# A nanobody against a Halomonadaceae DUF2383 protein

An arginine stands at one edge of this binding site, beside a helical surface rich in leucines. It belongs to the target, a DUF2383 domain-containing protein from Halomonadaceae. All structures and binding changes described here are computed predictions, not measurements.

Target sequence: MPTTTPSLARLVLVLDKLLSLADTHERDELARYRQLAFSFLTYDTAVSRLMASLGIQCEMRLETLEWVTKEFGLPPRASRPSSHTHQANRQRTARLVNQHFFINDPRMACDELNHAIDKAAFSLHFYDNLMEASAMPALTPVLSAIIKQKRTEHAVLVDYLDNFAERQREASSA

Starting nanobody: DVQLVESGGGLVQPGGSLRLSCAASESISSIILMAWYRQGPGEQRELVAVIVGEDDKDYADSVKGRFTISRDNAKNMVYLLMSNLRPEDTAVYYCNRGLNGPWGQGTQVTVSS

Predicted structure:
Amino acid sequence: MPTTTPSLARLVLVLDKLLSLADTHERDELARYRQLAFSFLTYDTAVSRLMASLGIQCEMRLETLEWVTKEFGLPPRASRPSSHTHQANRQRTARLVNQHFFINDPRMACDELNHAIDKAAFSLHFYDNLMEASAMPALTPVLSAIIKQKRTEHAVLVDYLDNFAERQREASSA
Amino acid sequence: DVQLVESGGGLVQPGGSLRLSCAASESISSIILMAWYRQGPGEQRELVAVIVGEDDKDYADSVKGRFTISRDNAKNMVYLLMSNLRPEDTAVYYCNRGLNGPWGQGTQVTVSS
């Protein structure tokens, strides 16, 4: 009989909670990037395509989280009550799109890009903390890869804002 | 390099209450897991309580219903409110931001008549 000390089983349950936070985080980020891709569609197609590609990265990370969940013998995340939260997030995103269809103002565009940069920095910090919290060698390669992706995504967004701001100055000089 | 310092331990009678405190050297608002562990005489360290994110809490079966973990991000503090204490709760209590070390000195809780 196993000992009555539940350390390993309880640690796996705590890991499941951490993975649930990561899943929710990526679904929220996916919703934001999809909204931005739509909002920039008629204003700046290069930014729109960037946002769509960042959304695809979120989808790939969600698949990675499902793989990790399976490797620990945990139920698939899509089959859980928390999938109800993901449906609510999709409905919220559709509602937001109906309120603000398109970017039509350079100030609005700059504000949305700055907000995206802040969210990307938060996402990087979130996964740094997740790495620290889990402290599991089995997760280190996966979390390290995600952190590298997040660092790159933040840098790409910063580059796009810098280029956008430069085009703004050139456009307003007469 | 967040440093965590445990306090609030002491000697109490069975049925008594204590509140343990974990003071962080840096902001804890972005820390996604905070936990309390304990190690009794001659025993291995065990997970007692955990808070994941803002309010997702879990407890060891032996303390469920008697202990409450909470966090105060504004004060950079994590608490363990212990009620209806029993002699078997006697241990050194540690707080940690992860599922494994490093460990501080802890705070001693002794439950004795």

Numbering runs sequentially along each chain and follows no antibody scheme. Every mutation is in the binder, and each mutant is made from and compared with the incumbent, the best design so far.

At the start, the binder's D58, Y59 and D61 engage that arginine, R10, while its D56 pairs with the target's K17. CDR1 lies against the target's L18 and the helix around N129, and CDR3 reaches the target's L11, V14 and A133.

## CDR1 and CDR3 near the target's N129

Is I31N+N100G a better binder than the starting design? I31 only grazes the target's N129, and N100 its A135. No, the two are predicted to be on par, and the start remains the incumbent. The mutant docks differently, with N31 making no steady contact and G100 brushing the target's G73, so the tie says little about the original interface.

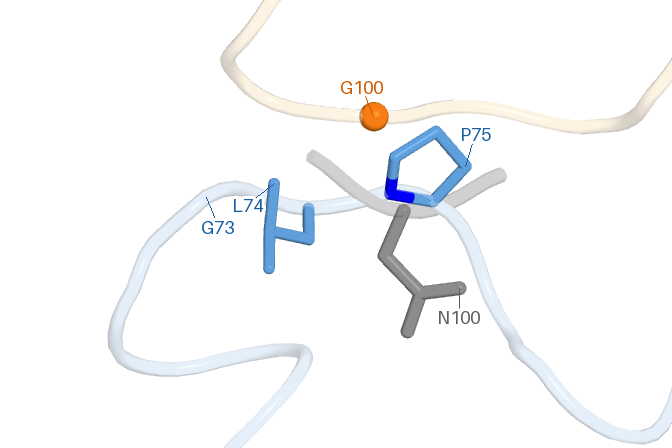
N100G near the target's G73, L74 and P75, with the old binder laid onto the new pose; the old side chain is gray, the new one orange and target residues blue. The close-ups each come from a single predicted structure, whose polar contacts are dashed; the description keeps to bonds found in a majority of the models.

How does I31N bind on its own, changing just the residue that grazes the target's N129? It is predicted to bind far more weakly, with no reliable pose. So marginal a contact does not explain the loss.

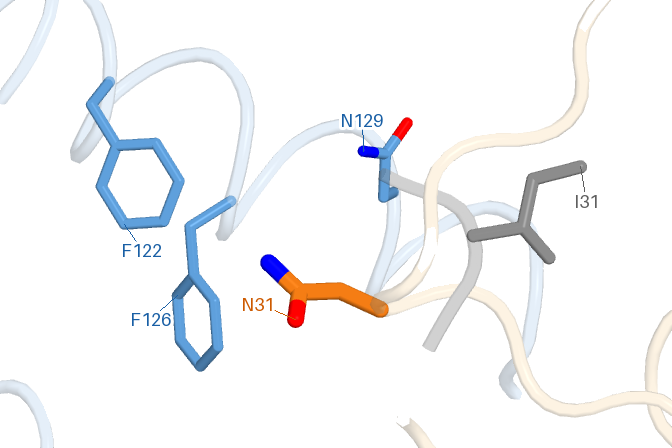
I31N with the target's F122, F126 and N129.

If only improved binding counts, does I31Y+R97H qualify? Besides position 31, it changes R97, which hydrogen-bonds to the target's N129 and rests against its E132. It does not; predicted binding is flat. Y31 has no steady contact, and H97 keeps E132 but loses the hydrogen bond, which may therefore be dispensable.

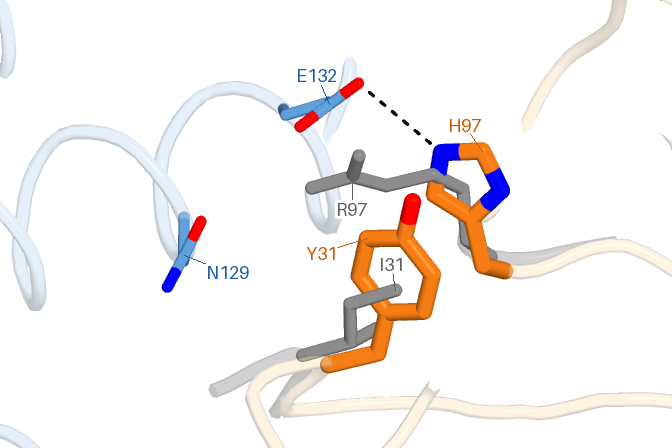
R97H and I31Y with the target's N129 and E132.

## CDR2 along the target's R10–L21 helix

Is D56E likely to gain or lose affinity? D56 lies against the target's K17 and forms a salt bridge with it. The mutant is expected to lose a great deal, and it has no dependable pose. Glutamate keeps the charge but adds a methylene, so reach or loop geometry probably matters as well as charge.

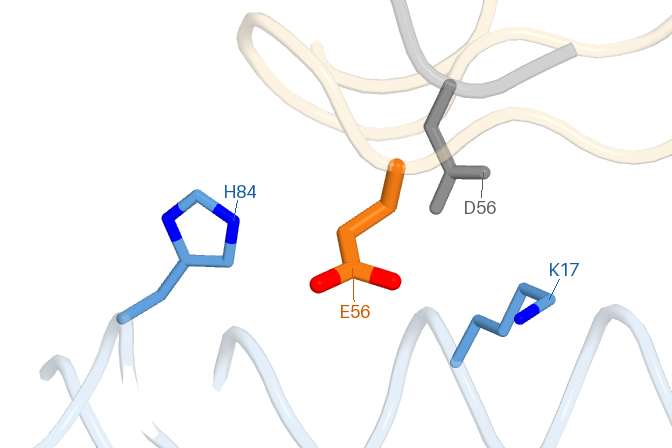
D56E with the target's K17 and H84.

Should S30N+D56G strengthen or weaken binding? S30 hydrogen-bonds to the target's H125 and, through backbone, to its N129, while D56 pairs with its K17. The pair is predicted to weaken binding sharply, leaving no trustworthy pose. Glycine cannot form the salt bridge, which again suggests that aspartate suits position 56, though S30N may share the blame.

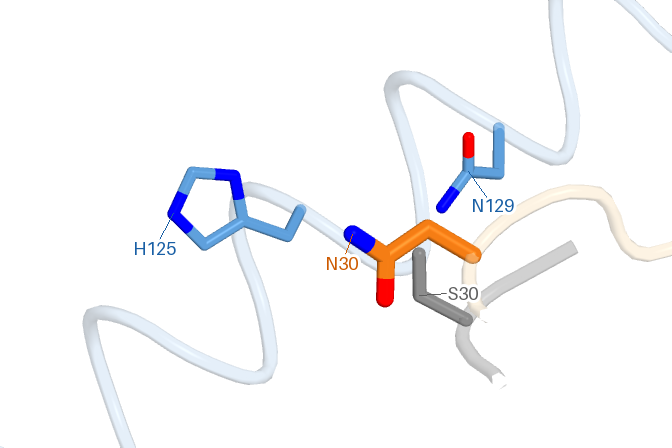
S30N with the target's H125 and N129.

Is V50I+Y59W a better binder? V50 sits on the target's V14, and Y59 makes a backbone hydrogen bond to its R10. No, it is predicted to be far poorer, and no convincing pose emerges. Both side chains grow, so crowding is plausible, but their effects cannot be separated.

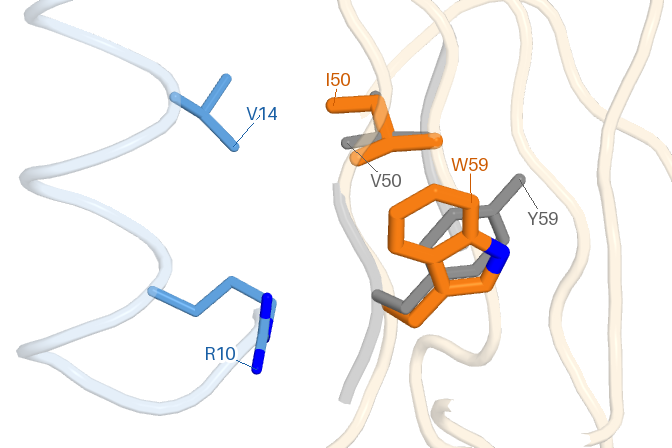
V50I and Y59W with the target's R10 and V14.

How does V52W compare, given that V52 nestles against the target's K17 and L21? Modelled binding is much weaker, without a reliable pose. An indole ring probably cannot fit where the compact valine meets the helix.

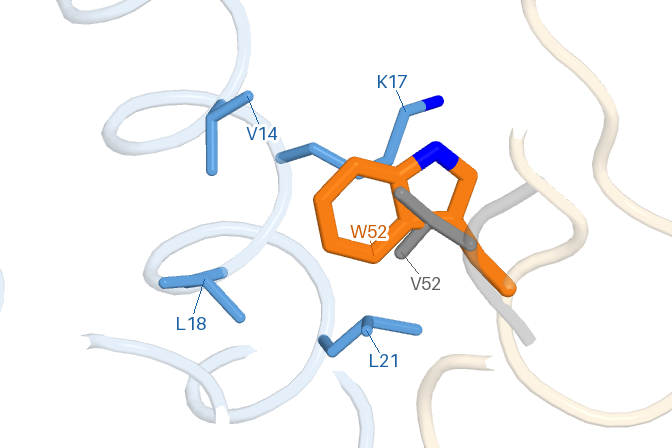
V52W with the target's V14, K17, L18 and L21.

## The nonpolar centre and its charged rim

Does L33M+N100G qualify as an improvement? L33 contacts the target's L18 and A133, while N100 skims its A135. It does; predicted binding goes up, and this mutant becomes the incumbent. M33 keeps both contacts and adds the target's V14, whereas G100 still only skims A135. Methionine's longer, flexible chain may fill this hydrophobic patch better, although neither mutation is tested alone.

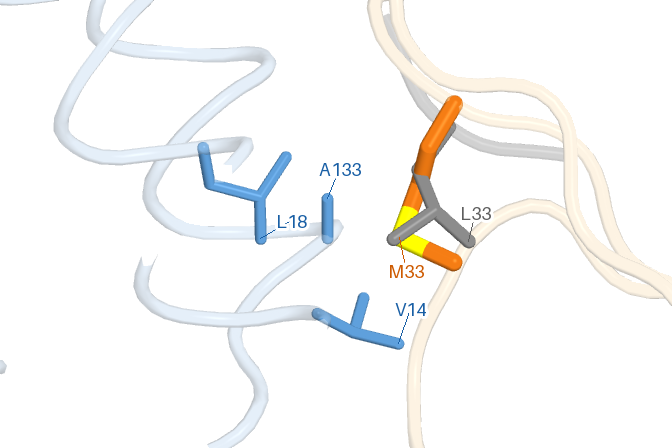
L33M with the target's V14, L18 and A133.

Is D58S+G98V likely to gain or lose affinity? D58 forms a salt bridge with the target's R10, and G98 is in faint contact with its A133. A heavy loss is expected, and the mutant finds no dependable pose. Serine gives up the charge, while valine could crowd or strain CDR3; either might be responsible.

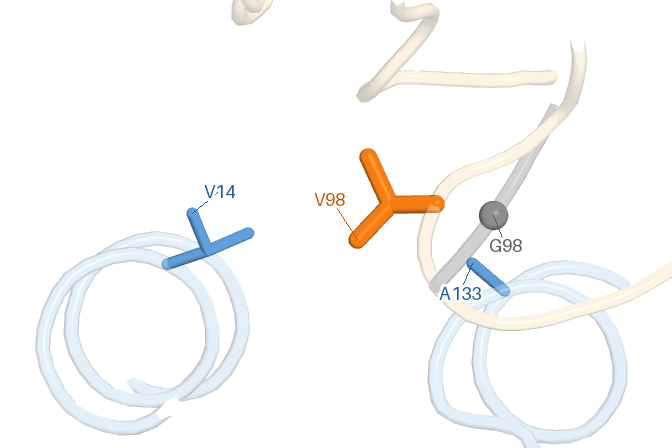
G98V with the target's V14 and A133, the mutant laid onto the earlier design's pose.

Should K57W, at a residue that just brushes the target's K17, strengthen or weaken binding? Neither; predicted binding stays about the same, and K57 is retained. W57 is equally peripheral, probably because it points away from the target. The binder's I32, Q44 and V52 gain contacts with the target's L21, T4 and L18 respectively, to no evident benefit.

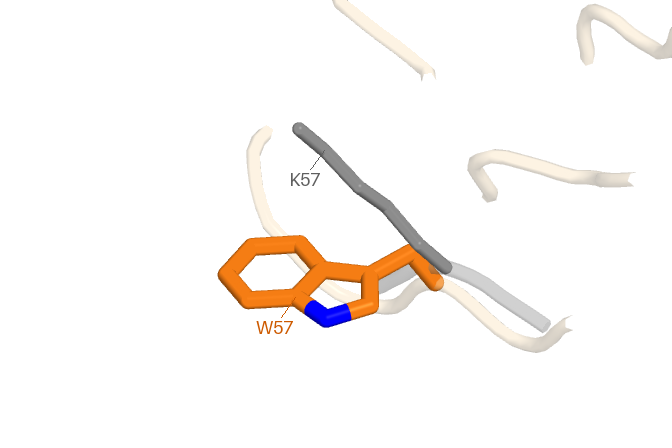
K57W, with no target residue close enough to be drawn.

Is D58N+G101R a better binder? D58 pairs with the target's R10, and G101 has no steady contact. No, it is predicted to be much poorer, with no credible pose. Asparagine keeps aspartate's size without its charge, which points toward the salt bridge, but the new arginine in CDR3 could also interfere.

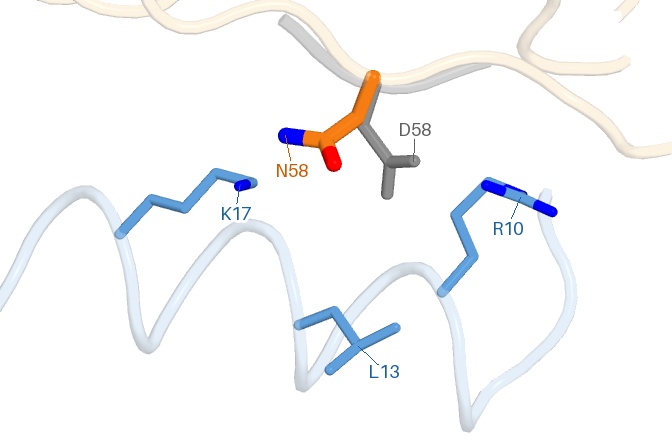
D58N with the target's R10, L13 and K17, the mutant laid onto the earlier design's pose.

## CDR1 between the helices and the flanking CDR2

How does I32Q bind, replacing an isoleucine that touches the target's L18, F126, N129, L130 and A133? It is predicted to bind more tightly and becomes the incumbent. Q32 trades L18 and A133 for the target's L21, keeps the others, and hydrogen-bonds to the backbone of F126. The binder's S30 also gains a hydrogen bond to N129. Glutamine probably succeeds by laying its methylenes against nonpolar neighbours while its amide finds a polar partner.

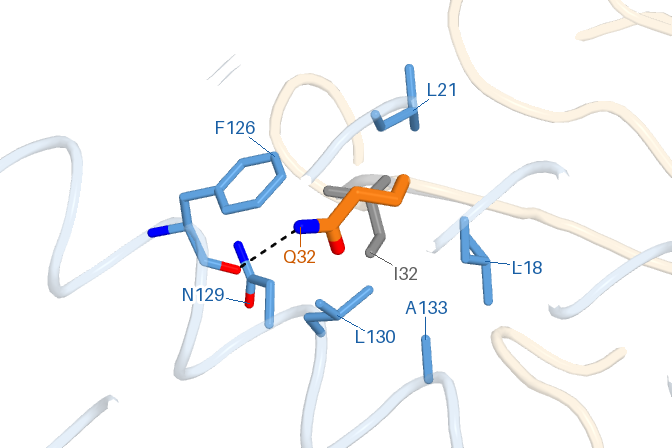
I32Q with the target's L18, L21, F126, N129, L130 and A133.

Does D58T+Y59S qualify as an improvement? Both old residues engage the target's R10, D58 by a salt bridge and Y59 by a backbone hydrogen bond. It does not; predicted binding falls steeply, and no reliable pose remains. Every neutral replacement of D58 so far accompanies a large loss, suggesting that the charge matters, though each comes with a second mutation.

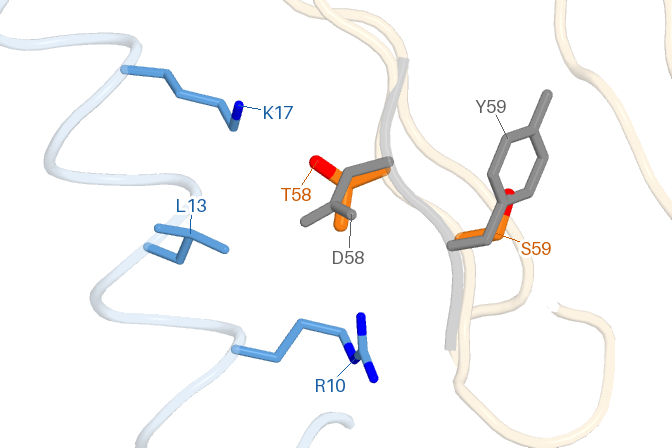
D58T and Y59S with the target's R10, L13 and K17.

Is V52I+G100N likely to gain or lose affinity? V52 rests on the target's K17 and L21, and G100 grazes its A135. It is expected to lose a lot. The binder moves, putting I52 on the target's L8 and A9 and N100 loosely near its K70, L74, P75 and P76. Together with V52W, this suggests little spare room at position 52, but the restored asparagine may contribute.

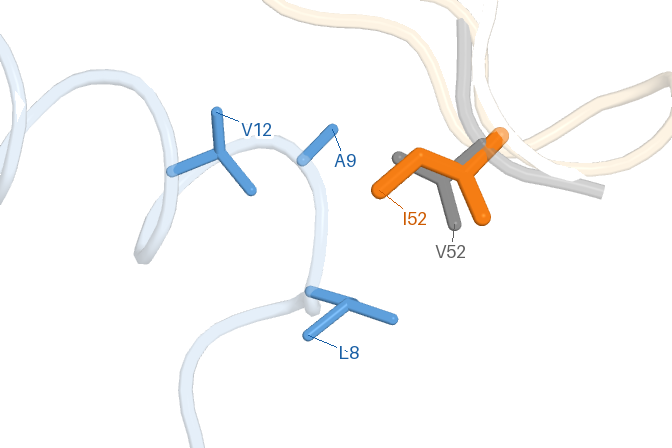
V52I with the target's L8, A9 and V12, the old binder laid onto the new pose.

Should M34L+K57I strengthen or weaken binding, when neither old residue steadily touches the target? It is predicted to strengthen it, and the mutant becomes the incumbent. L34 and I57 make no steady contact either, so contacts do not explain the gain. One or both may help hold the loops in shape.

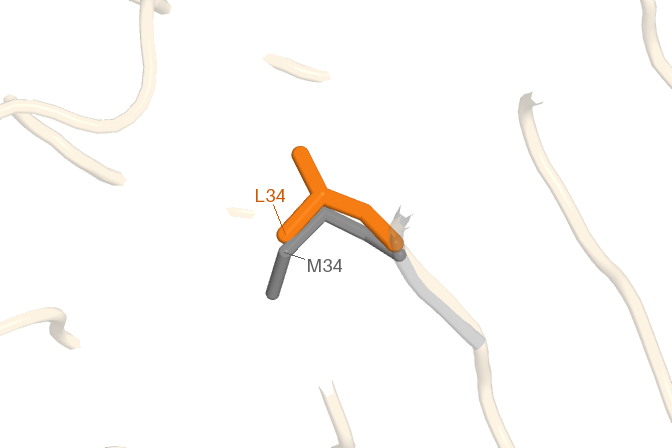
M34L, with no target residue close enough to be drawn.

## The surface from the target's F126 to its L11

Is Q32F a better binder? Q32 lies against the target's L21, F126, N129 and L130 and hydrogen-bonds to the F126 backbone. No, it is predicted to be far poorer. F32 keeps only L21 and F126, without the hydrogen bond. The binder's S30 also loses its bond to the target's H125, and R97 its contact with the target's E132. The rigid ring probably pushes the binder off this helix, where the smaller isoleucine and flexible glutamine both fit.

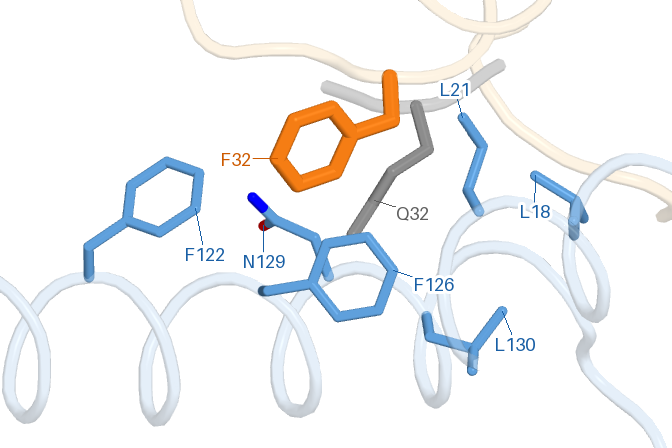
Q32F with the target's L18, L21, F122, F126, N129 and L130.

How does V50W+L99V compare? V50 touches the target's V14, while L99 contacts its L11, V14, L15, L18 and S134 and shares a backbone hydrogen bond with its A133. The mutant is predicted to bind far more weakly. W50 keeps V14 and adds the target's R10. V99 holds the backbone bond but no longer reaches L15 or L18, and the binder's M33 loses L18 too. Valine may be too short, tryptophan may wedge the surfaces apart, or both.

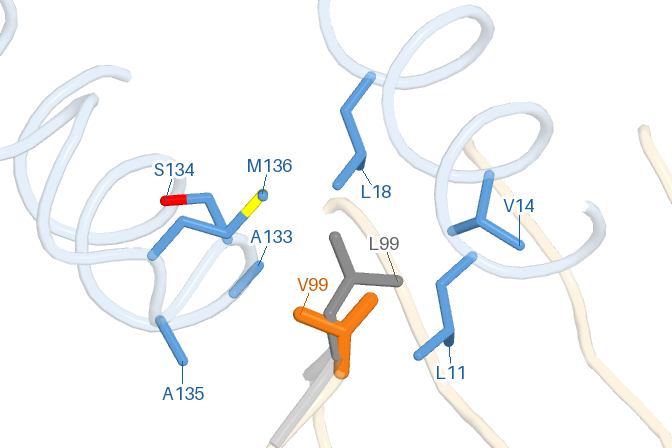
L99V with the target's L11, V14, L18, A133, S134, A135 and M136.

## What this target wants

The best design carries I32Q+L33M+M34L+K57I+N100G. It is predicted to bind far better than the start, and its modelled interface is well defined.

Final nanobody: DVQLVESGGGLVQPGGSLRLSCAASESISSIQMLAWYRQGPGEQRELVAVIVGEDDIDYADSVKGRFTISRDNAKNMVYLLMSNLRPEDTAVYYCNRGLGGPWGQGTQVTVSS

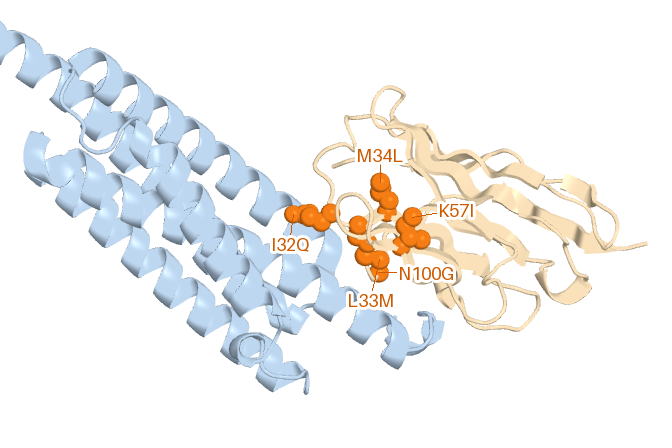
The final complex, with the target pale blue, the binder pale orange and side chains that differ from the start as orange spheres.

The predictions favor a snug aliphatic centre. The binder's M33 and L99 cover the target's V14 and L18, with L99 also reaching its L11 and L15 and bonding to its A133 backbone. Compact valines suit binder positions 50 and 52, against the target's V14, K17 and L21.

At the basic rim, they favor aspartates: the binder's D56 for the target's K17, and D58 and D61 for its R10, although D61 is never varied. Beside the target's F126, they favor glutamine at binder position 32, which both packs and hydrogen-bonds, with the binder's S30 holding the target's H125 and N129.

They argue against aromatic bulk at binder positions 32 and 52 and a longer acid at 56. Enlarging position 50, shortening 99, replacing Y59 and removing the charge at 56 or 58 also look unfavorable, though that evidence comes only from paired mutations. Away from the contacts, the predictions favor L34 and I57 together, for reasons the interface does not reveal.